# Editing an antibody Fv against a gammaproteobacterial oxidoreductase

The target is an oxidoreductase from Gammaproteobacteria: MKLGIIGLGDIAQKAYLPYITQLAGVELVFSTRSSEVMKSLAQQYRISEVCSDYRELLKSGVDAVMIHAATSAHVQLAKFFLEKGVPTFVDKPLADNADDVDVLYELAISKGVPLYVALIAAIFPFTTSM

The starting Fv, with heavy (HC) and light (LC) chains each numbered sequentially: VH: QVQLVQSGGGVVQPRRSLRLSCAASGFIFEKDDMHWVRQAPGKGLEWVAVIKKDEEYTYYADSVKGRFTVSRDNSKNTLYLQMNSLRAEDTSVYYCARYYHSGSIKTPYYFMEVTWGQGTLVTVSS VL: QPVLTQPPSASGSPGQRVTISCSGSSSLTDDYSINWYQQLPGTAPKLLIYSYTDRPSGVPDRFSGSKSGTSASLAISGLQSEDEAVYYCAAWDTILPEDIVFGGGTKLTVL

Predicted complex (target, then binder):
Amino acid sequence: MKLGIIGLGDIAQKAYLPYITQLAGVELVFSTRSSEVMKSLAQQYRISEVCSDYRELLKSGVDAVMIHAATSAHVQLAKFFLEKGVPTFVDKPLADNADDVDVLYELAISKGVPLYVALIAAIFPFTTSM
Amino acid sequence: QVQLVQSGGGVVQPRRSLRLSCAASGFIFEKDDMHWVRQAPGKGLEWVAVIKKDEEYTYYADSVKGRFTVSRDNSKNTLYLQMNSLRAEDTSVYYCARYYHSGSIKTPYYFMEVTWGQGTLVTVSS
Amino acid sequence: QPVLTQPPSASGSPGQRVTISCSGSSSLTDDYSINWYQQLPGTAPKLLIYSYTDRPSGVPDRFSGSKSGTSASLAISGLQSEDEAVYYCAAWDTILPEDIVFGGGTKLTVL
């Protein structure tokens, strides 16, 4: 399973990277242009793949994406991947307003693509059992 | 040596058009993002536009959206800014800029470079 | 779009240390990074610091950047007369399609 990771704020790096990097059968592809984030990843982990643009995750052949960017970026990112048929996980909250939430769920339904919204800690049991 | 040499500026009347050029040398032009940044006389820097390295995507500041078009000719190593429906508030020195960053974490030498052209004055005056 | 606030001016005597702050609005998130540019009178800007703290090749180590949360500071130690310039912070999005937001600039005077 190849999992794309988008948005790596300091808290997210410390809170969940140690767990997801240990998942058996999961290969990670990161999307970032921050040298600060790339230095942190190189310092703590033997990272395999990084894309400089989130759209390049499609070329890497990701099976799903996890969006842990700022909430203001959630709608654009989720819409892109849902439109491309990629199962998409978004950290809470999904969006800043109800209209955007409705747009994303309607898109997921129309495309037949899973959209998950949860805290990162709540998804580890699902990814481990899959 | 990375160089950006600009041309095409001048004095124009409002509602007219002007095309700026930025000739590049010393790097692989098609592999870098190219930006336009402007500076009104005595004022600060304002980002204008970007064309991404594969020509697939362009982005504009709200102040110029719909009036300005950024383009590139990779065979001539040249960046362009087509400015239509010019307004007095478009009066500025226009800079082109090459924006390069390493996307690799396999080496400790990942870095960013930004190179600016010399600037071209555009004056919109009736 | 984040708003970046800088003091409009700063000053120092030769040999002193000067700091220039850059404070972001609440829309400046961890998805952004901060660069510093130096603009000498009558010239194009020059990249001085990228990603809050990193110094490109050819920039003296008396220029340093720091980060506190999403705020940034530029420090100039051993101040020299040729450091008299306008200094801009700029935020750029590390995740989404690239846009750049400049601070208003800080005019540094060397006394």

Every structure and binding verdict here is computed, not measured.

1. The first mutant changes HC Gly103 to Tyr, HC Glu113 to Asp and LC Trp92 to Tyr. Only the tryptophan has a steady contact, against target Arg33. The predicted effect is stronger binding, and this mutant becomes the template, the design that later edits build on. HC Tyr103 packs on target Met38, Val50 and Ser52 and hydrogen-bonds to the Ser52 backbone. HC Asp113 makes no contact, and LC Tyr92 only grazes Arg33. Covering a greasy patch plausibly helps, though no edit is isolated.

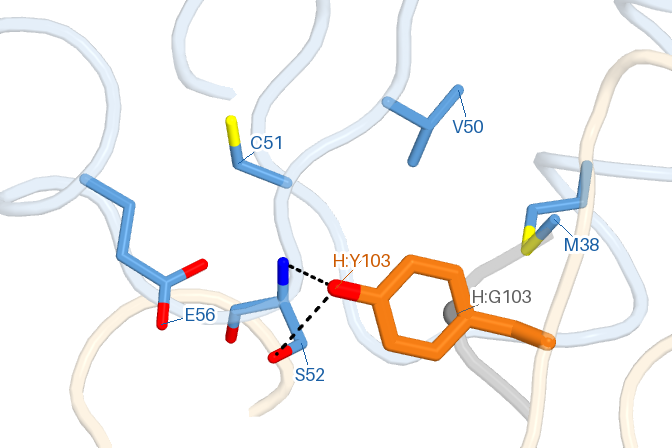
HC Gly103 to Tyr near target Met38, Val50 and Ser52, with the old residue gray, the new orange and the target blue. Here and below, any dashes link polar atoms that lie close in one sampled model; only those that persist from model to model count as bonds in the text.

2. Next come LC Thr29 to Ser, Asp31 to Glu and Glu98 to Met. Thr29 touches target Ala70, Asp31 touches Ala69 and Ala70 and bonds to the latter's backbone, and Glu98 hydrogen-bonds to target Gln76. The mutant is predicted to be worse than the template, which stays. LC Glu31 keeps the backbone bond but leaves Ala69, while Ser29 and Met98 lose contact. These small losses probably add up.

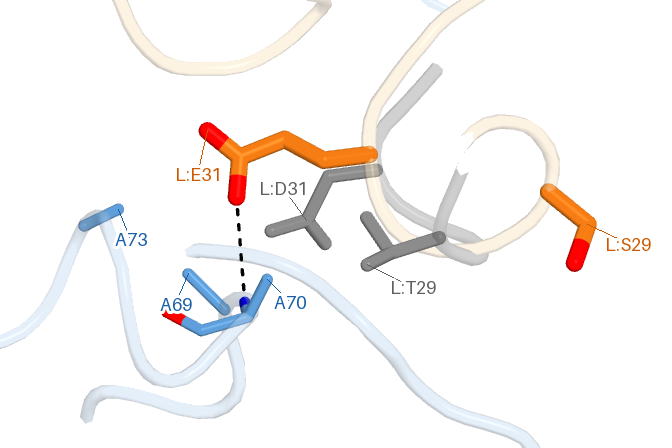
LC Asp31 to Glu and Thr29 to Ser beside target Ala69 and Ala70.

3. LC Pro97 rests on target Tyr54. Change Pro97 to Ser and you get a predicted improvement in binding, and a new template. The serine packs against target Arg33 and hydrogen-bonds to it, and HC Asp33 gains a salt bridge to the same arginine, although LC Asp93 loses its backbone bond there. This lone edit probably works by giving the arginine better polar partners.

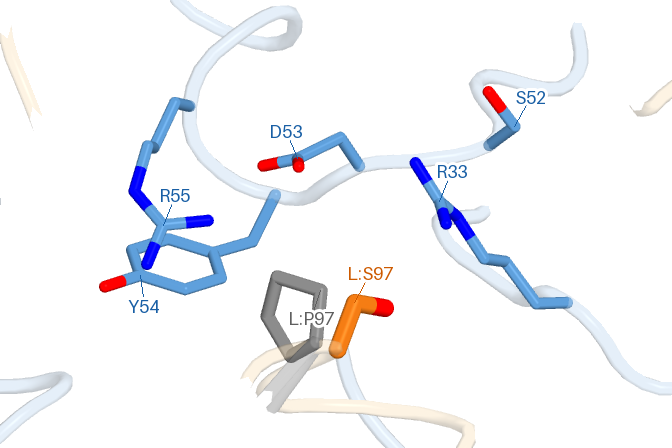
LC Pro97 to Ser near target Arg33 and Tyr54.

4. This mutant combines HC Tyr59 to Lys, LC Asp31 to Gly and LC Tyr92 to Phe. The old residues hydrogen-bond to target Arg55, the Ala70 backbone and the Arg33 backbone, respectively. The edits are expected to lower affinity sharply and are dropped. No reliable complex emerges. Losing three bonding groups while placing lysine near an arginine could explain it.

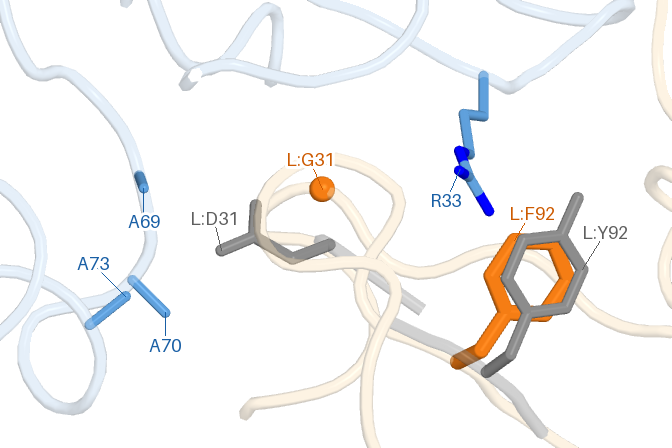
LC Asp31 to Gly and Tyr92 to Phe, with target Arg33, Ala69 and Ala70.

5. The edits are HC Ser102 to Thr, HC Tyr110 to Phe and LC Ile95 to Val. The serine has no steady contact, the tyrosine packs on target Arg33, Ser35 and Met38 and bonds to the Arg33 backbone, and the isoleucine touches target Ala69 and Leu77. Binding is predicted to strengthen, so this becomes the template. LC Val95 keeps both contacts, HC Phe110 keeps only Ser35, and HC Thr102 makes none. HC Asp54 gains a salt bridge to target Lys59, but the contacts do not clearly explain the gain.

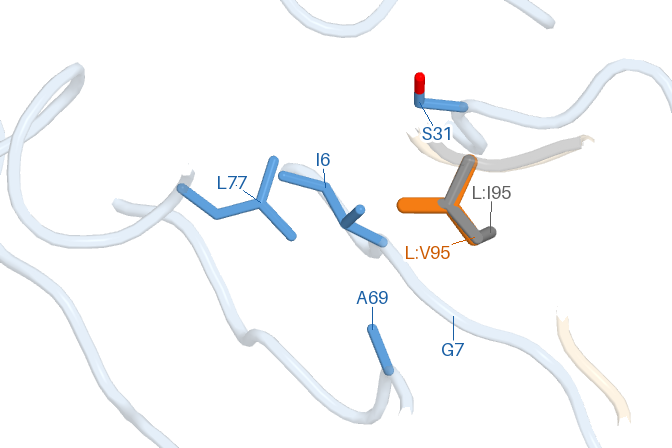
LC Ile95 to Val near target Ala69 and Leu77.

6. Here we have HC Asp32 to Ser, His101 to Ile and Pro108 to Gly. Only the histidine has a steady contact, on target Arg33. The mutant is modelled as worse than the template and is set aside. HC Ile101 still packs on Arg33, Gly108 brushes target Lys39 and Ala42, and LC Ser51 loses its bond to the target Ser35 backbone. A purely greasy side chain may suit the arginine less well.

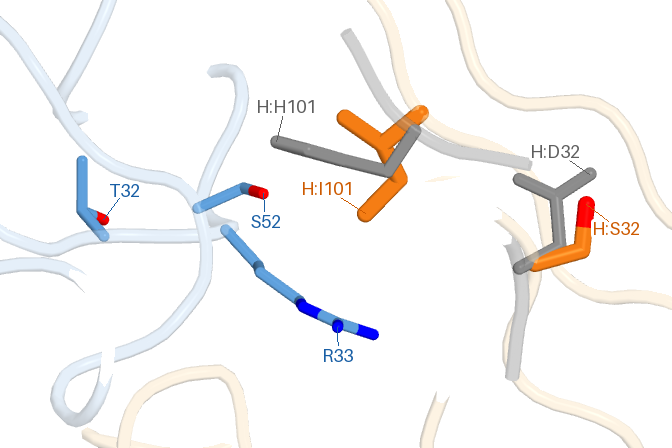
HC His101 to Ile and Asp32 to Ser near target Arg33.

7. HC Asp54 forms a salt bridge with target Lys59, HC Phe110 packs on target Ser35, and LC Asp54 bonds to Ser35 and pairs with target Lys39. Introduce HC Asp54 to Glu, HC Phe110 to Leu and LC Asp54 to Asn, and predicted binding declines steeply. The template stays. The mutant has no dependable placement, and removing the negative charge facing Lys39 is one plausible cause.

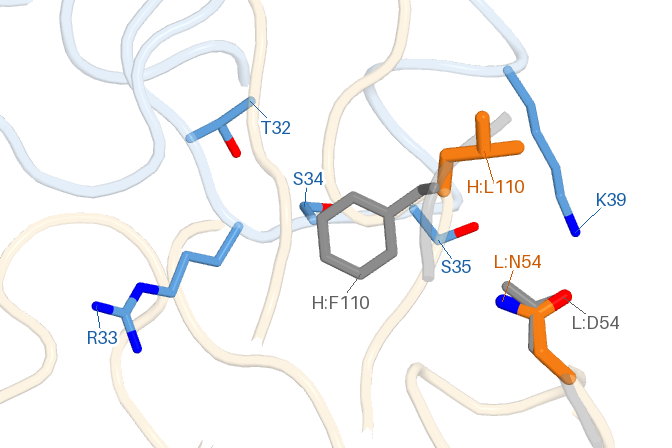
HC Phe110 to Leu and LC Asp54 to Asn, overlaid on the template's pose near target Ser35 and Lys39.

8. Now take HC Tyr103 to Asp, LC Tyr32 to Glu and LC Ser97 to Ala. These residues respectively cover target Met38 and Val50, graze Glu36, and hydrogen-bond to Arg33. The edits are expected to lower affinity and are not kept. HC Asp103 only skims Val50 and Ser52, LC Glu32 makes no contact, and LC Ala97 packs on Arg33 without the bond. A short, charged side chain is probably poor cover for the greasy patch.

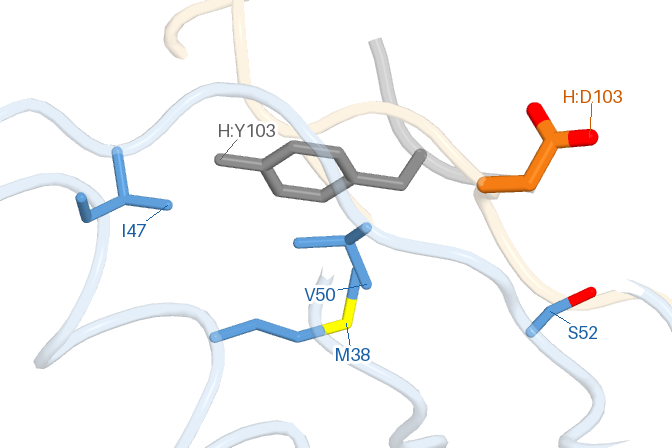
HC Tyr103 to Asp near target Met38, Val50 and Ser52.

9. This mutant carries HC Lys52 to Arg and LC Tyr32 to Val. The lysine pairs with target Asp53, close to the positive Arg33 and Arg55, and the tyrosine grazes target Glu36. The predicted effect is much weaker binding, so the template stays. HC Arg52 has the same neighbours, LC Val32 has none, and LC Glu98 loses a salt bridge to Arg55. Bulkier arginine may crowd this positive cluster, but the contacts hardly explain so large a fall.

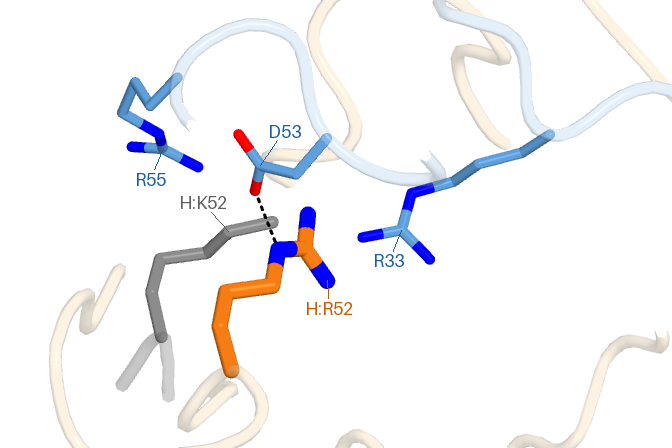
HC Lys52 to Arg among target Arg33, Asp53 and Arg55.

10. The edits are HC Tyr103 to Val, LC Ser33 to Arg and LC Thr53 to Ser. The tyrosine covers target Met38 and Val50, the serine bonds to target Glu36, and the threonine has no steady contact. Against the template, the prediction is far worse, and the mutant is discarded. Its position on the target is uncertain. Valine may be too short for the patch, or arginine too large to replace serine.

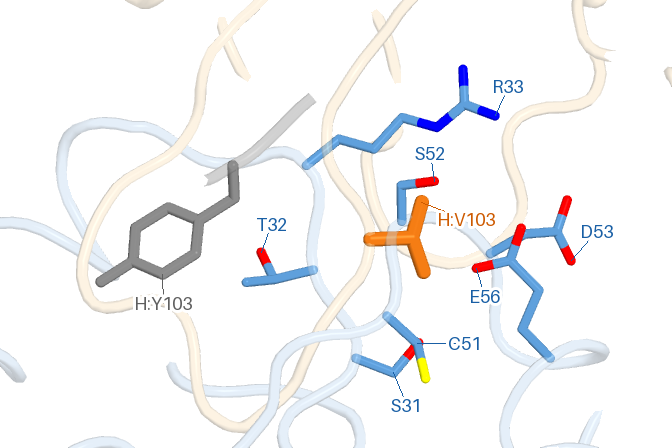
HC Tyr103 to Val, overlaid on the template's pose near target Arg33 and Ser52.

11. HC Asp32 to Ser and His101 to Ile return, this time with Pro108 unchanged. Again only the histidine starts in contact, on target Arg33. You get a large predicted decline, and the template stays. HC Ile101 shifts to target Ser52, and LC Ser51 again loses its backbone bond to target Ser35. Comparison with mutant 6 suggests that this pair does the harm and that HC Gly108 softens it.

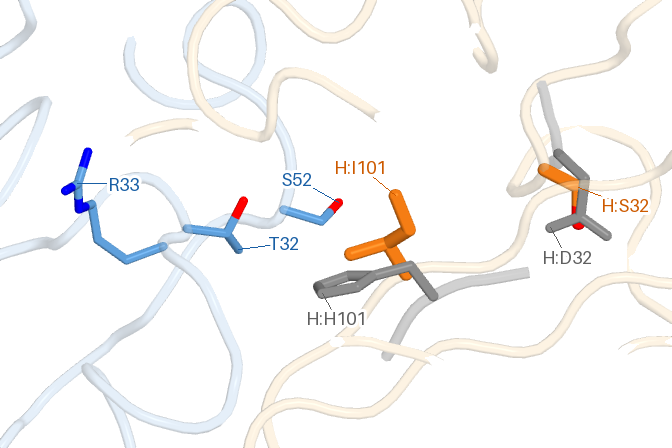
HC His101 to Ile and Asp32 to Ser, with target Arg33 and Ser52.

12. Next are HC Tyr59 to Arg, HC Phe110 to Ser and LC Thr29 to Asp. The old residues respectively bond to target Arg55, pack on Ser35 and touch Ala70. Affinity is expected to fall greatly, and the edits are dropped. No trustworthy complex forms. As in mutant 4, a positive charge at HC 59 may repel Arg55, though the other edits could contribute.

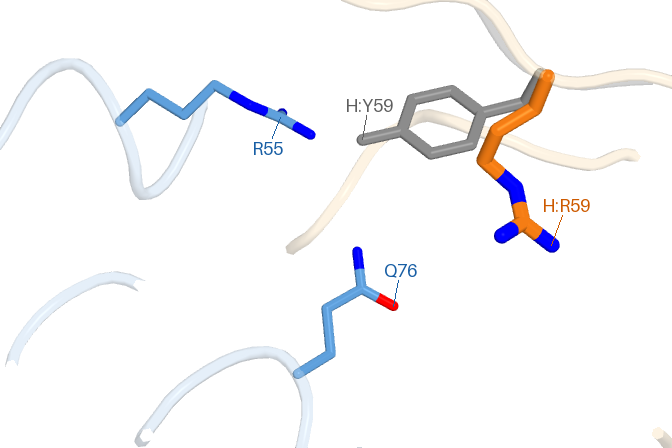
HC Tyr59 to Arg, overlaid on the template's pose beside target Arg55.

13. This mutant changes LC Thr29 to Asn and Ser33 to Val. The threonine touches target Ala70, and the serine hydrogen-bonds to target Glu36. Modelled binding gets stronger, making this the template. LC Asn29 keeps Ala70, Val33 just brushes target Ser34, and LC Ser51 gains a bond to target Ser35, while two salt bridges vanish elsewhere. The Glu36 bond appears dispensable, but the source of the gain is unclear.

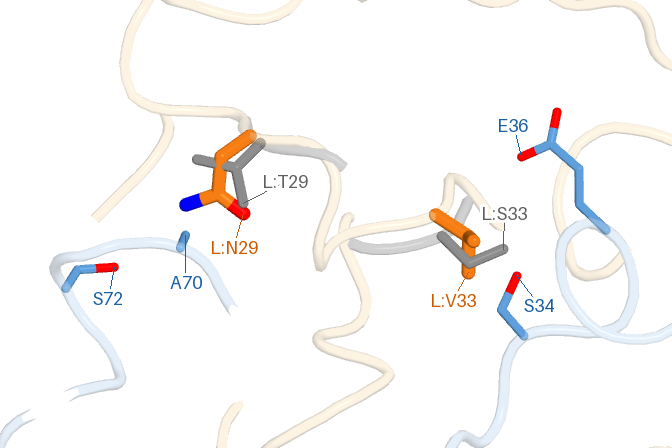
LC Thr29 to Asn and Ser33 to Val near target Ser34, Glu36 and Ala70.

14. HC Phe110 to Leu now joins LC Asp31 to Glu. The phenylalanine packs on target Arg33 and Ser35, and the aspartate holds target Ala69 and Ala70. The mutant is computed to be worse than the template, which stays. Both new residues keep those contacts, yet LC Asn29 leaves Ala70, LC Val95 leaves Ala69, and LC Ser97 loses its Arg33 bond. Altered side-chain shapes may nudge these neighbours out of place.

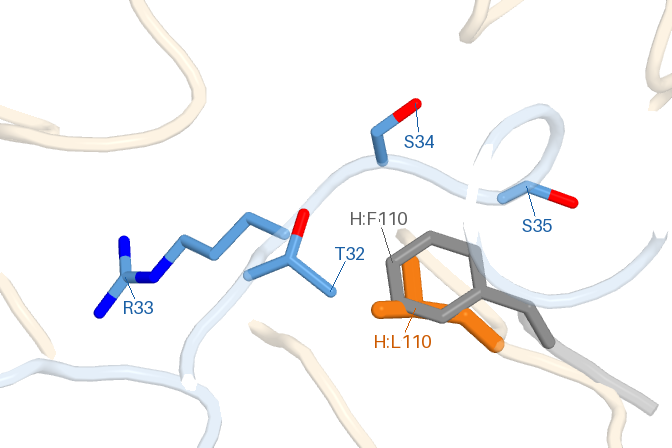
HC Phe110 to Leu beside target Arg33 and Ser35.

15. LC Asp31 bonds to the target Ala70 backbone, LC Thr94 bonds backbone to backbone with target Arg33, and LC Leu96 packs on target Ala73, Gln76 and Leu77. Introduce LC Asp31 to Met, Thr94 to Gly and Leu96 to Met, and predicted binding drops sharply. The template stays. The mutant finds no convincing position, perhaps because methionine cannot replace the aspartate's bond and glycine loosens the loop.

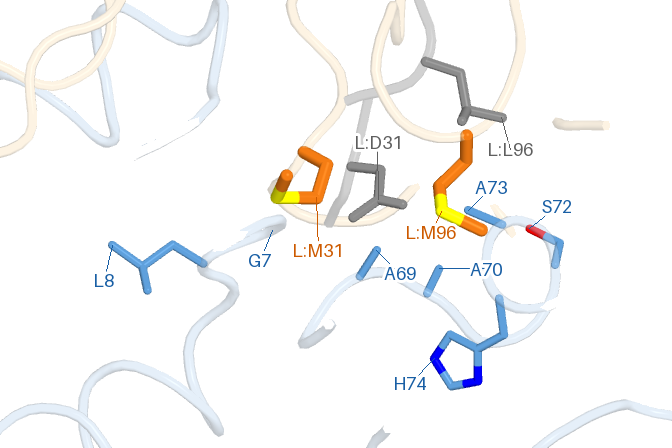
LC Leu96 to Met and Asp31 to Met, overlaid on the template's pose near target Ala70 and Ala73.

16. The edits are HC Phe110 to Val, LC Ser51 to Ile and LC Glu98 to Val. The phenylalanine packs on target Arg33 and Ser35, the serine bonds twice to Ser35, and the glutamate bonds to target Gln76. Affinity is expected to be much lower, and the mutant is not kept. The Fv sits differently, with none of the new residues in steady contact. Losing the ring and these hydrogen bonds probably unseats it.

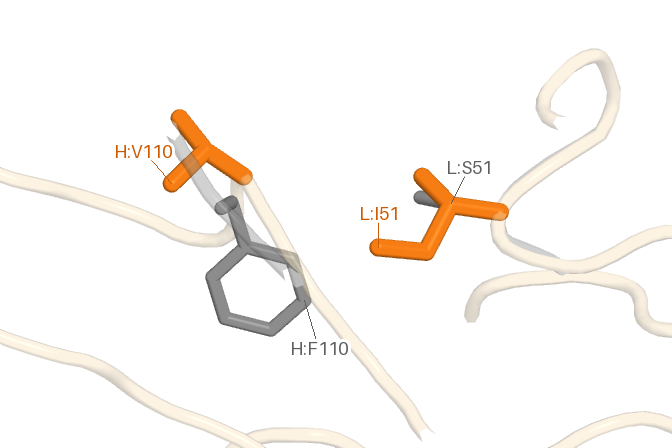
HC Phe110 to Val and LC Ser51 to Ile, with the template laid onto the mutant's pose.

The best design is mutant 13, which accumulates the edits of mutants 1, 3, 5 and 13. Its interface is confidently modelled, and it is predicted to bind far better than the start.

Its sequence: VH: QVQLVQSGGGVVQPRRSLRLSCAASGFIFEKDDMHWVRQAPGKGLEWVAVIKKDEEYTYYADSVKGRFTVSRDNSKNTLYLQMNSLRAEDTSVYYCARYYHTYSIKTPYFFMDVTWGQGTLVTVSS VL: QPVLTQPPSASGSPGQRVTISCSGSSSLNDDYVINWYQQLPGTAPKLLIYSYTDRPSGVPDRFSGSKSGTSASLAISGLQSEDEAVYYCAAYDTVLSEDIVFGGGTKLTVL

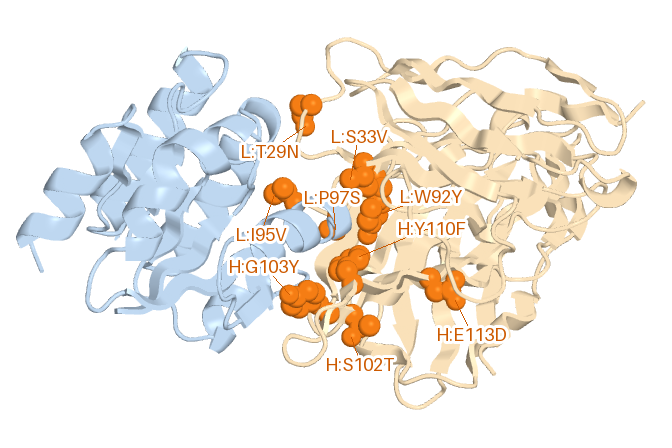
The final complex, with the target pale blue, the binder pale orange and the changed side chains as orange spheres.

The predictions favor surrounding target Arg33 with polar and aromatic partners: HC Asp33, His101 and Phe110, and LC Tyr92, Thr94 and Ser97. Only LC Ser97 is tested alone, so the other preferences are inferences. Target Met38 and Val50 suit a large aromatic at HC 103, while Ala69, Ala73 and Leu77 suit aliphatic residues at LC 95 and 96. Hydrogen bonds and charge pairs complete the fit: LC Asp31 with the target Ala70 backbone, LC Ser51 and Asp54 with target Ser35 and Lys39, LC Glu98 with target Gln76, and HC Tyr59 with target Arg55.

The predictions argue against a positive charge at HC 59, arginine at HC 52, losing the ring at HC 103 or 110, and replacing LC Asp31, even with glutamate.